# A nanobody against a Flavobacteriaceae fibronectin type-III domain-containing protein

The surface this nanobody covers is built mostly from β-strands, with aromatic and aliphatic side chains lying beside polar and charged ones. It belongs to a fibronectin type-III domain-containing protein from Flavobacteriaceae. All structures and binding outcomes here are predicted, not measured.

Target: MKIFKNKFNFLLFSLLLGFVLNSCSSDDDGSIANQAPNNFNVVDVANDADLQLQLSWETATDPEGDAISYQVYLDTQNPPQMAIANNLNATTYSIQTDLQPETTYYWMVIAKDANGNTTQSNIDTFTTRELTTGETLIGKWYFESQAGSPPLSECKKNAFINFTDDFFFQLSNYDEDINGDCTLLNSLNGTYQVIDRFQFEISVNGNTEVWNIQTISSTELVVNYNGIIITFIKEE

Starting nanobody: QVQLVESGGGLVQAGGSLRLSCAASGFTFSPALMAWYRQAPGKEREWVAAIIVDTGETKYADSVKGRFTISRDNAKNTVYLQMNSLKPEDTAVYYCYVYSFLDYWGQGTQVTVSA

Backbone model:
């Protein structure tokens, strides 16, 4: 494109007036588009990505030196349609909410100059990691069953363990009183630590116990407690 | 391991008394409720008395109310059943029961009340 402009300008310069001879058409390529920001790329996010990310991209430059602002798009569609940040002056953006685990995302950045011209980056894709055992464990779990025992009463199923994101736990026990009313019998408080994907440790009043996870999902926890299989259901 | 050890059963004449004990140990979680159940030959196991550990509140089956008293030694995790004015129909195997996250049962102790 510039080569044709140089050839055309070179001819005009030879005529000493310079301004009149620039009227000749050269190509259909649309030389006015040179006011948009220069092409730029985002920094690739590796797969197995964390759920809390800082996105980053190359600085887009304006051919005329105008200030550049950025808009960030991220969602599960390709191309991404959800704007998650607008009018940024920086080339980084920290995602404000946790991403979904085991989810494929697409993202891109739009650079905009002061005149409203835009340039889109490449589209990047990444898949987030699964939740860790510790992350999956966080929340309230209702006692559902004990293998080899009769079905639990609906009252006893109000019993729960609760694991907080700051490593505390609560155990609350329920049963019916003499009138048949479902009653909280006690609450026990302590701390916990995840040892690995198969074990966690609880501490109550200086006493420590290791629990063995048989299976865990977003809805169900099965533990082997001294040879007894116990099933919990996660609160929604 | 959790262990429940019952004692104090035996043979007694009608109108007599016995005191059952259950020593509970090996809990990571403090018991929420401790109780006694009984089972006579050919009958279903039935609830007799319970104590709520945190409040000390006690409850009794109608068939034993006024005659039996459940109590607990908090320091030792031991539950007692004082059985007074015993009747032949009180003859059964008596089971200690502890609720602490799980249901725990003792092996049982025989009580026989002769006419």

Numbering runs sequentially along each chain, not by an antibody scheme. Every residue named above 140 is the target's, and the rest are the binder's. Each design is made from, and compared with, the parent, meaning the best design so far.

## The hydrophobic patches under CDR1 and CDR3

How does F101H/L102M, in CDR3, affect the starting design?

Predicted affinity is lower. Phe101 lies against the target's Leu171, Trp211, Ile230 and Phe232, and its backbone hydrogen-bonds to Asn173. His101 keeps only Leu171 and Trp211. Met102 retains leucine's contacts with Phe143, Tyr225 and Ile230 but loses Gln146. A smaller, more polar ring may suit this patch less well, although neither substitution is tested alone.

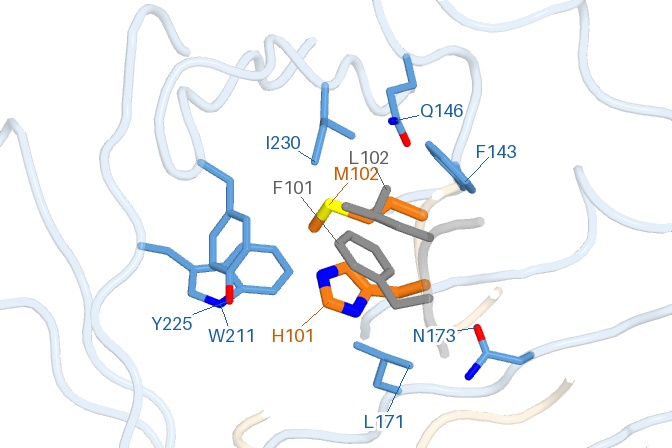
F101H/L102M near Leu171, Trp211 and Ile230, with old side chains gray, new ones orange and target residues blue. Each close-up shows one of several predicted models, with close polar atoms joined by dashes; only those that persist from model to model count as bonds in the text.

What follows from F29P/D103S?

Computed binding goes down sharply, and no reliable pose emerges. In the parent, Phe29 of CDR1 sits among the target's Phe169, Leu171, Leu188, Ile202, Val204 and Trp211, while Asp103 of CDR3 forms a salt bridge with Lys156. Proline has little reach and constrains the backbone, and serine lacks the charge, so either could contribute.

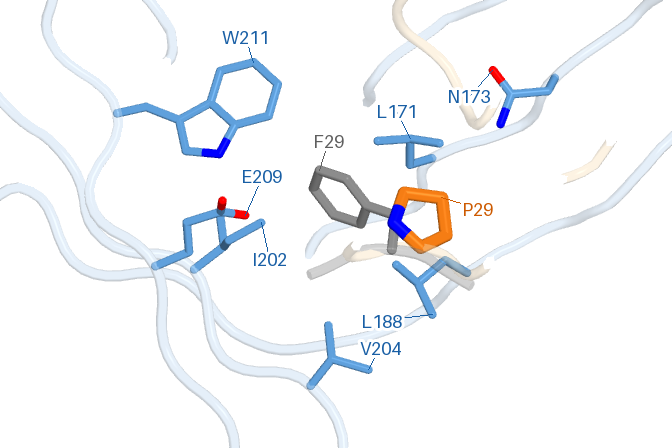
F29P beside the target's Leu171, Leu188, Ile202 and Trp211.

How does F29T/I52M fare?

It is much less likely to bind, by the model, which cannot place it with confidence. Threonine is probably too short and polar for the hydrophobic patch around position 29. CDR2's Ile52, which rests on Leu185 in the parent, changes too, so the blame cannot be divided.

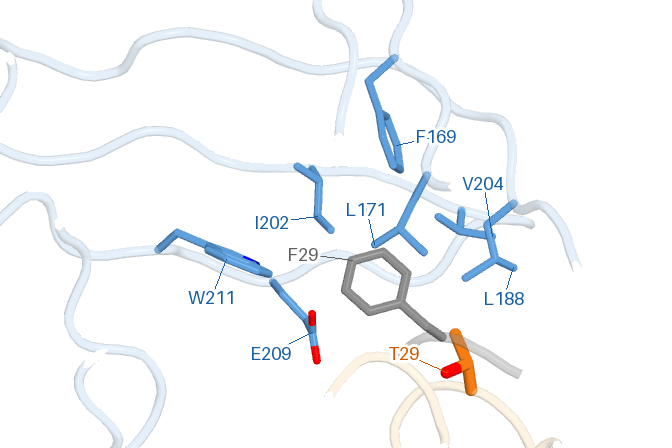
F29T among the target's Phe169, Leu188, Ile202 and Val204.

What about A32V/L102M?

This pair is predicted to be very damaging and yields no dependable structure. CDR1's Ala32 fits against Asn173 and Leu185 in the parent. L102M kept a pose when paired with F101H, so suspicion falls on the branched valine crowding that spot.

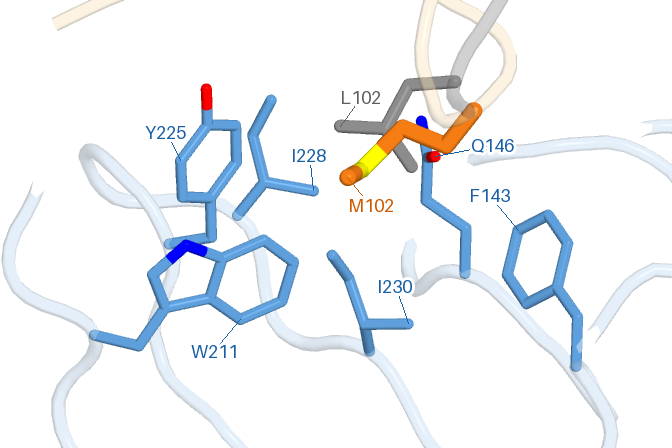
L102M beside the target's Phe143, Tyr225 and Ile230.

What does S30D/L102Y do?

It is expected to hurt. CDR1's Ser30 only grazes Asn186 and Leu188, and Asp30 just brushes Asn186. Tyr102 keeps Gln146 and reaches Ile228 but gives up Phe143, Tyr225 and Ile230, suggesting that the ring fits poorly in leucine's place. Phe29 also slips from Phe169, Leu171 and Trp211 toward Asn207 and Glu209.

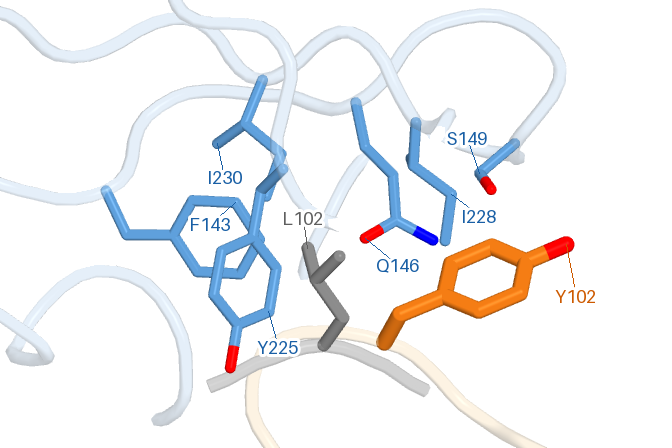
L102Y near the target's Gln146, Tyr225 and Ile228.

And if the combination is F29S/L102Y?

Predicted affinity is far lower, with no trustworthy pose. The tyrosine came with a smaller penalty alongside S30D, which points to Ser29: a small hydroxyl side chain is unlikely to replace phenylalanine's hydrophobic packing.

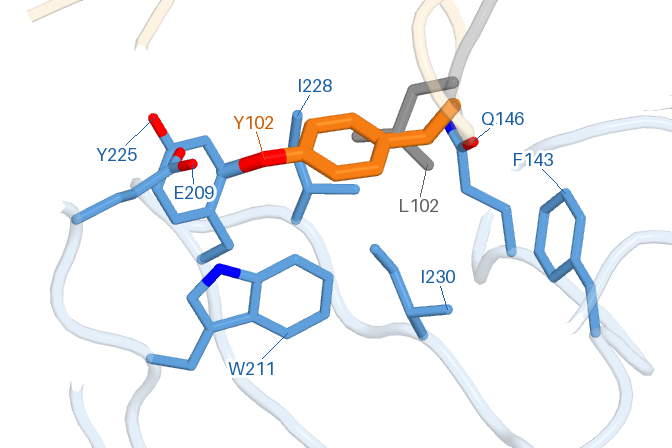
L102Y with the target's Phe143, Trp211, Tyr225 and Ile230.

How does F29L/S30F compare with the parent?

It is predicted to be tolerated, with no real change, so the starting design remains the parent. Leu29 holds Phe169, Leu171, Leu188 and Ile202 while losing Val204 and Trp211. Phe30 only skims the surface, and Phe101 picks up Ala159. Position 29 apparently needs hydrophobic bulk but not necessarily a ring.

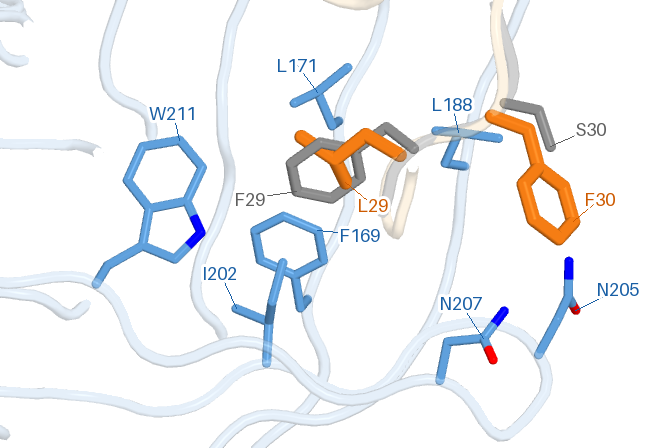
F29L/S30F near the target's Phe169, Leu188, Ile202 and Asn207.

What happens when F29Y/F101Y adds a hydroxyl to each ring?

Computed binding falls steeply, and the placement becomes uncertain. Both phenylalanines lie against Leu171 and Trp211 in the parent. Burying a hydroxyl without a hydrogen-bond partner is costly, which could explain the result at either position.

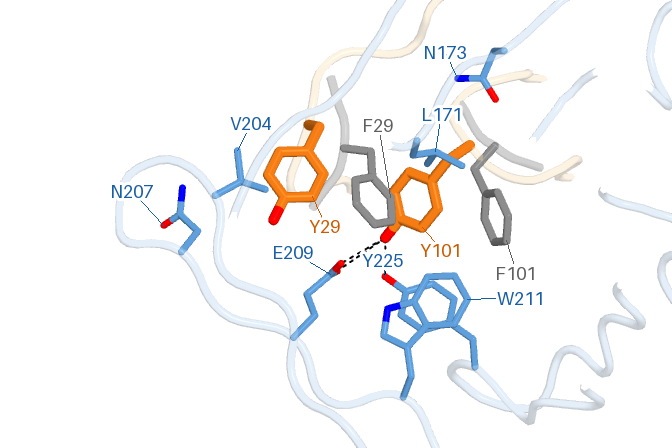
F29Y/F101Y around the target's Leu171, Asn173 and Trp211.

## The surface around the target's Asn173 and Leu185

What is the effect of P31T/A32L in CDR1?

It is expected to hurt badly, leaving no credible pose. Pro31 makes only glancing contact with Asn186 but may shape the loop. Leucine, like valine earlier, may be too large for Ala32's place against Asn173 and Leu185.

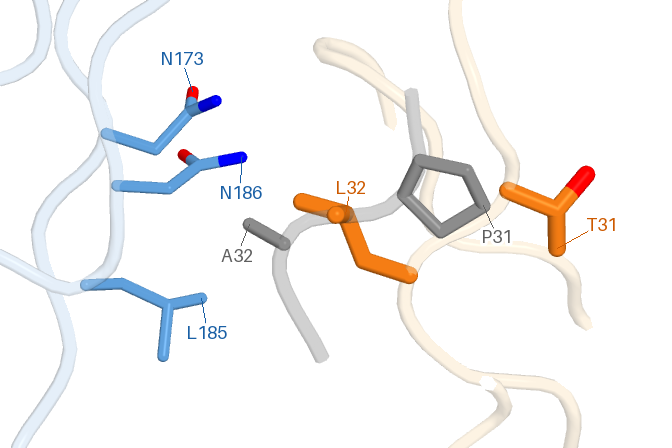
P31T/A32L beside the target's Asn173, Leu185 and Asn186.

Where does Y99V/D103Q, in CDR3, lead?

Predicted affinity is higher, and this design becomes the parent. Val99 still meets Asn173 and Leu185, without tyrosine's hydrogen bond to the Tyr174 backbone. Gln103 rests on Phe143 in place of the Lys156 salt bridge. The binder shifts, and its Tyr37 hydrogen-bonds to Lys156, while Thr28 gains Asn207 and Ala32 gains Asn186. Phe29 loses Phe169, Leu171 and Trp211. The benefit may come from the overall reseating, and the salt bridge appears dispensable.

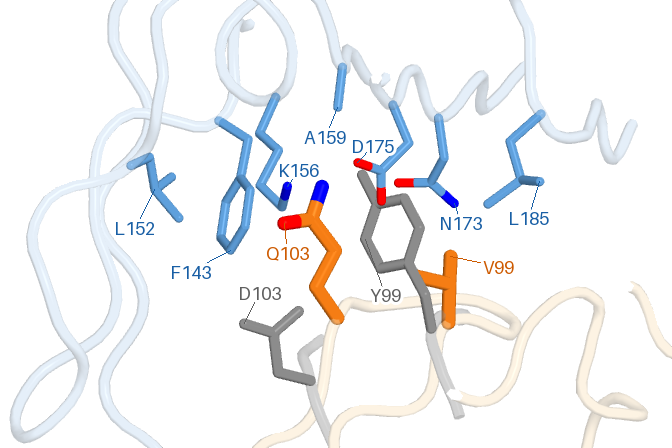
Y99V/D103Q near the target's Phe143, Lys156, Asn173 and Leu185.

How does V99I/S100H affect this parent?

Computed binding goes down. Ile99 touches Asp175 instead of Asn173 and Leu185. His100 keeps serine's backbone hydrogen bond to Asn173 but not the one to Asn186. Phe101's backbone bond to Asn173 also goes, as does Trp105's contact with Pro150. The larger side chains may push CDR3 out of alignment with these strands.

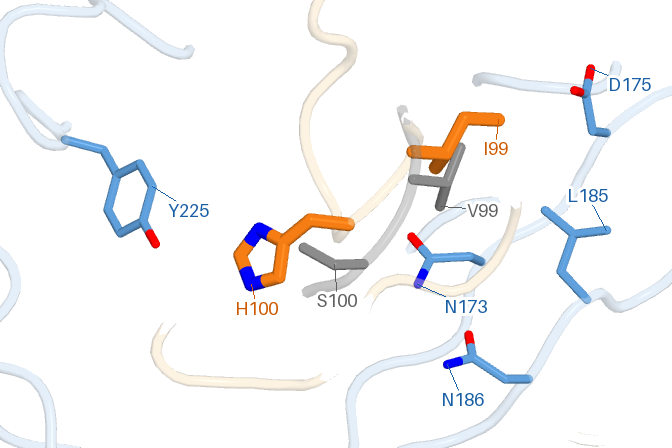
V99I/S100H beside the target's Asn173, Asp175, Leu185 and Asn186.

## CDR1 and CDR3 across the strands

What comes of F29L/Y104L?

It is predicted to be advantageous, and both substitutions are carried forward. Leu29 keeps Leu188, Ile202 and Val204 and drops Glu209. CDR3's Tyr104 lay against Tyr225, whereas Leu104 scarcely reaches Gln146 and Ile228. In the shifted pose, Phe101 takes up Tyr225 and Ala32 settles on Asn173 and Leu185, although Tyr37's bond to Lys156 and contacts with Pro150 and Ile178 are lost. Smaller side chains may let the loops seat better, but neither substitution can be credited alone.

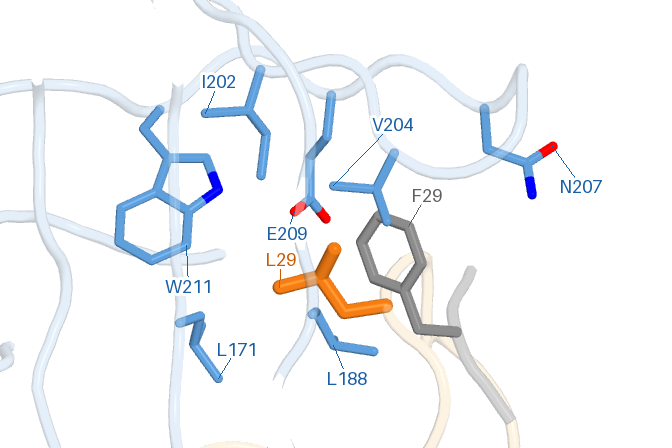
F29L among the target's Leu188, Ile202, Val204 and Glu209.

What does V99Y/F101G do next?

The design is more likely to bind, by the model, and becomes the parent. The restored Tyr99 adds Lys156 to valine's contacts with Asn173 and Leu185. Gly101 surrenders all the ring's packing but keeps the backbone hydrogen bond to Asn173. The binder moves again: Leu29 trades Val204 for Phe169, and Thr28 gains Ile202 and Val204 while losing its hydrogen bond to Glu209. The contacts do not fully explain the gain, though glycine may give the loops room to resettle.

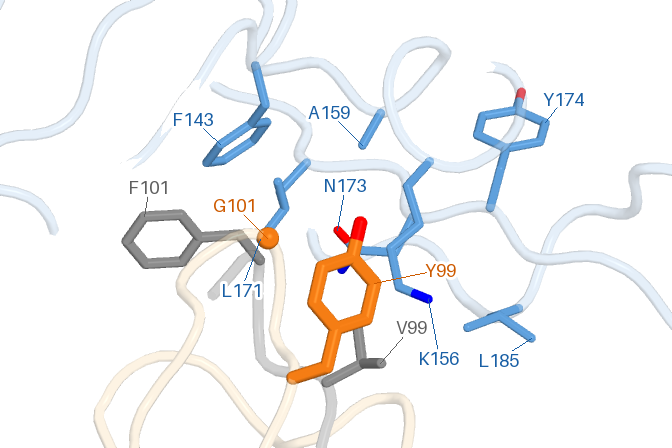
V99Y/F101G near the target's Lys156, Leu171, Asn173 and Leu185.

How does the aliphatic exchange L33V/L102I turn out?

Predicted affinity is about the same, and the parent stays. Ile102 adds Ile230 to leucine's contacts with Trp211 and Tyr225. In CDR1, Val33 hardly reaches Leu185, on which Leu33 rested. Tyr99 also loses Leu185, and Ser30 loses Leu188. The gains and losses may cancel.

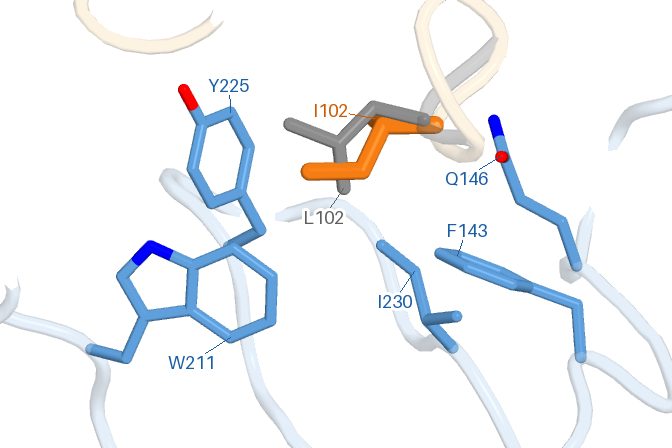
L102I beside the target's Trp211, Tyr225 and Ile230.

What is the result of P31N/L33H?

It is predicted to be severely damaging, and no convincing complex forms. Histidine puts a polar ring where Leu33 meets Leu185, and asparagine removes the rigidity of Pro31, which only brushes Asn186. Either might unsettle CDR1.

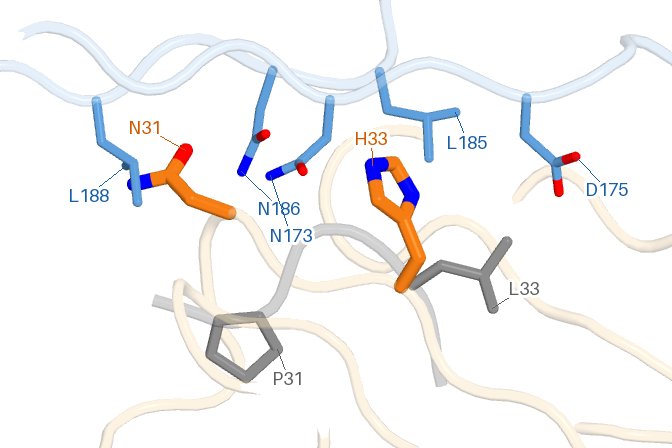
P31N/L33H laid onto the parent's pose, near the target's Asn173, Leu185 and Asn186.

## The whole interface

The best design overall is the one produced by V99Y/F101G. It differs from the start by F29L/F101G/D103Q/Y104L, since position 99 has returned to tyrosine. Its predicted affinity is far higher than the starting design's, and its interface is modelled with confidence.

Final nanobody: QVQLVESGGGLVQAGGSLRLSCAASGFTLSPALMAWYRQAPGKEREWVAAIIVDTGETKYADSVKGRFTISRDNAKNTVYLQMNSLKPEDTAVYYCYVYSGLQLWGQGTQVTVSA

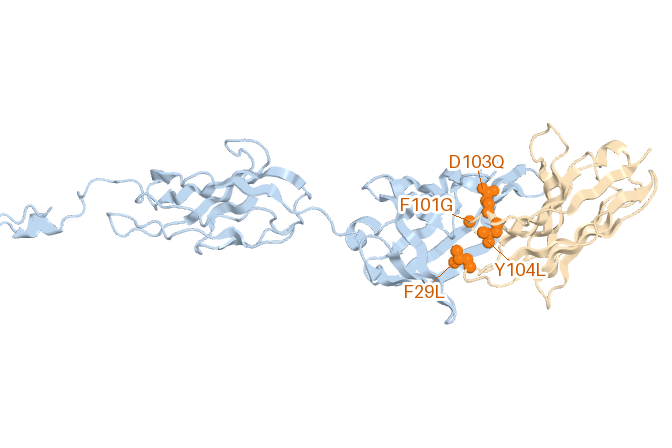
The final complex, with the target pale blue, the binder pale orange and side chains that differ from the start as orange spheres.

In CDR1, the predictions favor leucine or phenylalanine at position 29, facing the target's patch around Leu188 and Ile202. They also favor a small Ala32 against Asn173 and Leu185, with aliphatic side chains at 33 and at CDR2's 52 beside Leu185.

In CDR3, they favor tyrosine or valine at 99, depending on the neighbors, and leucine or isoleucine at 102 against Trp211 and Tyr225. At 101, the backbone hydrogen bond to Asn173 persists in every parent, while the ring can give way to glycine alongside Tyr99. Position 103 needs no charge: in the best design, Gln103 lies against Gln146, Ser149 and Leu152.

The predictions disfavor proline or hydroxyl-bearing residues at 29, replacement of Pro31, extra bulk at 32, histidine at 33, the V99I/S100H pair, polar rings at 101, and methionine or tyrosine at 102. Because every substitution comes with a partner, each single-position preference remains an inference.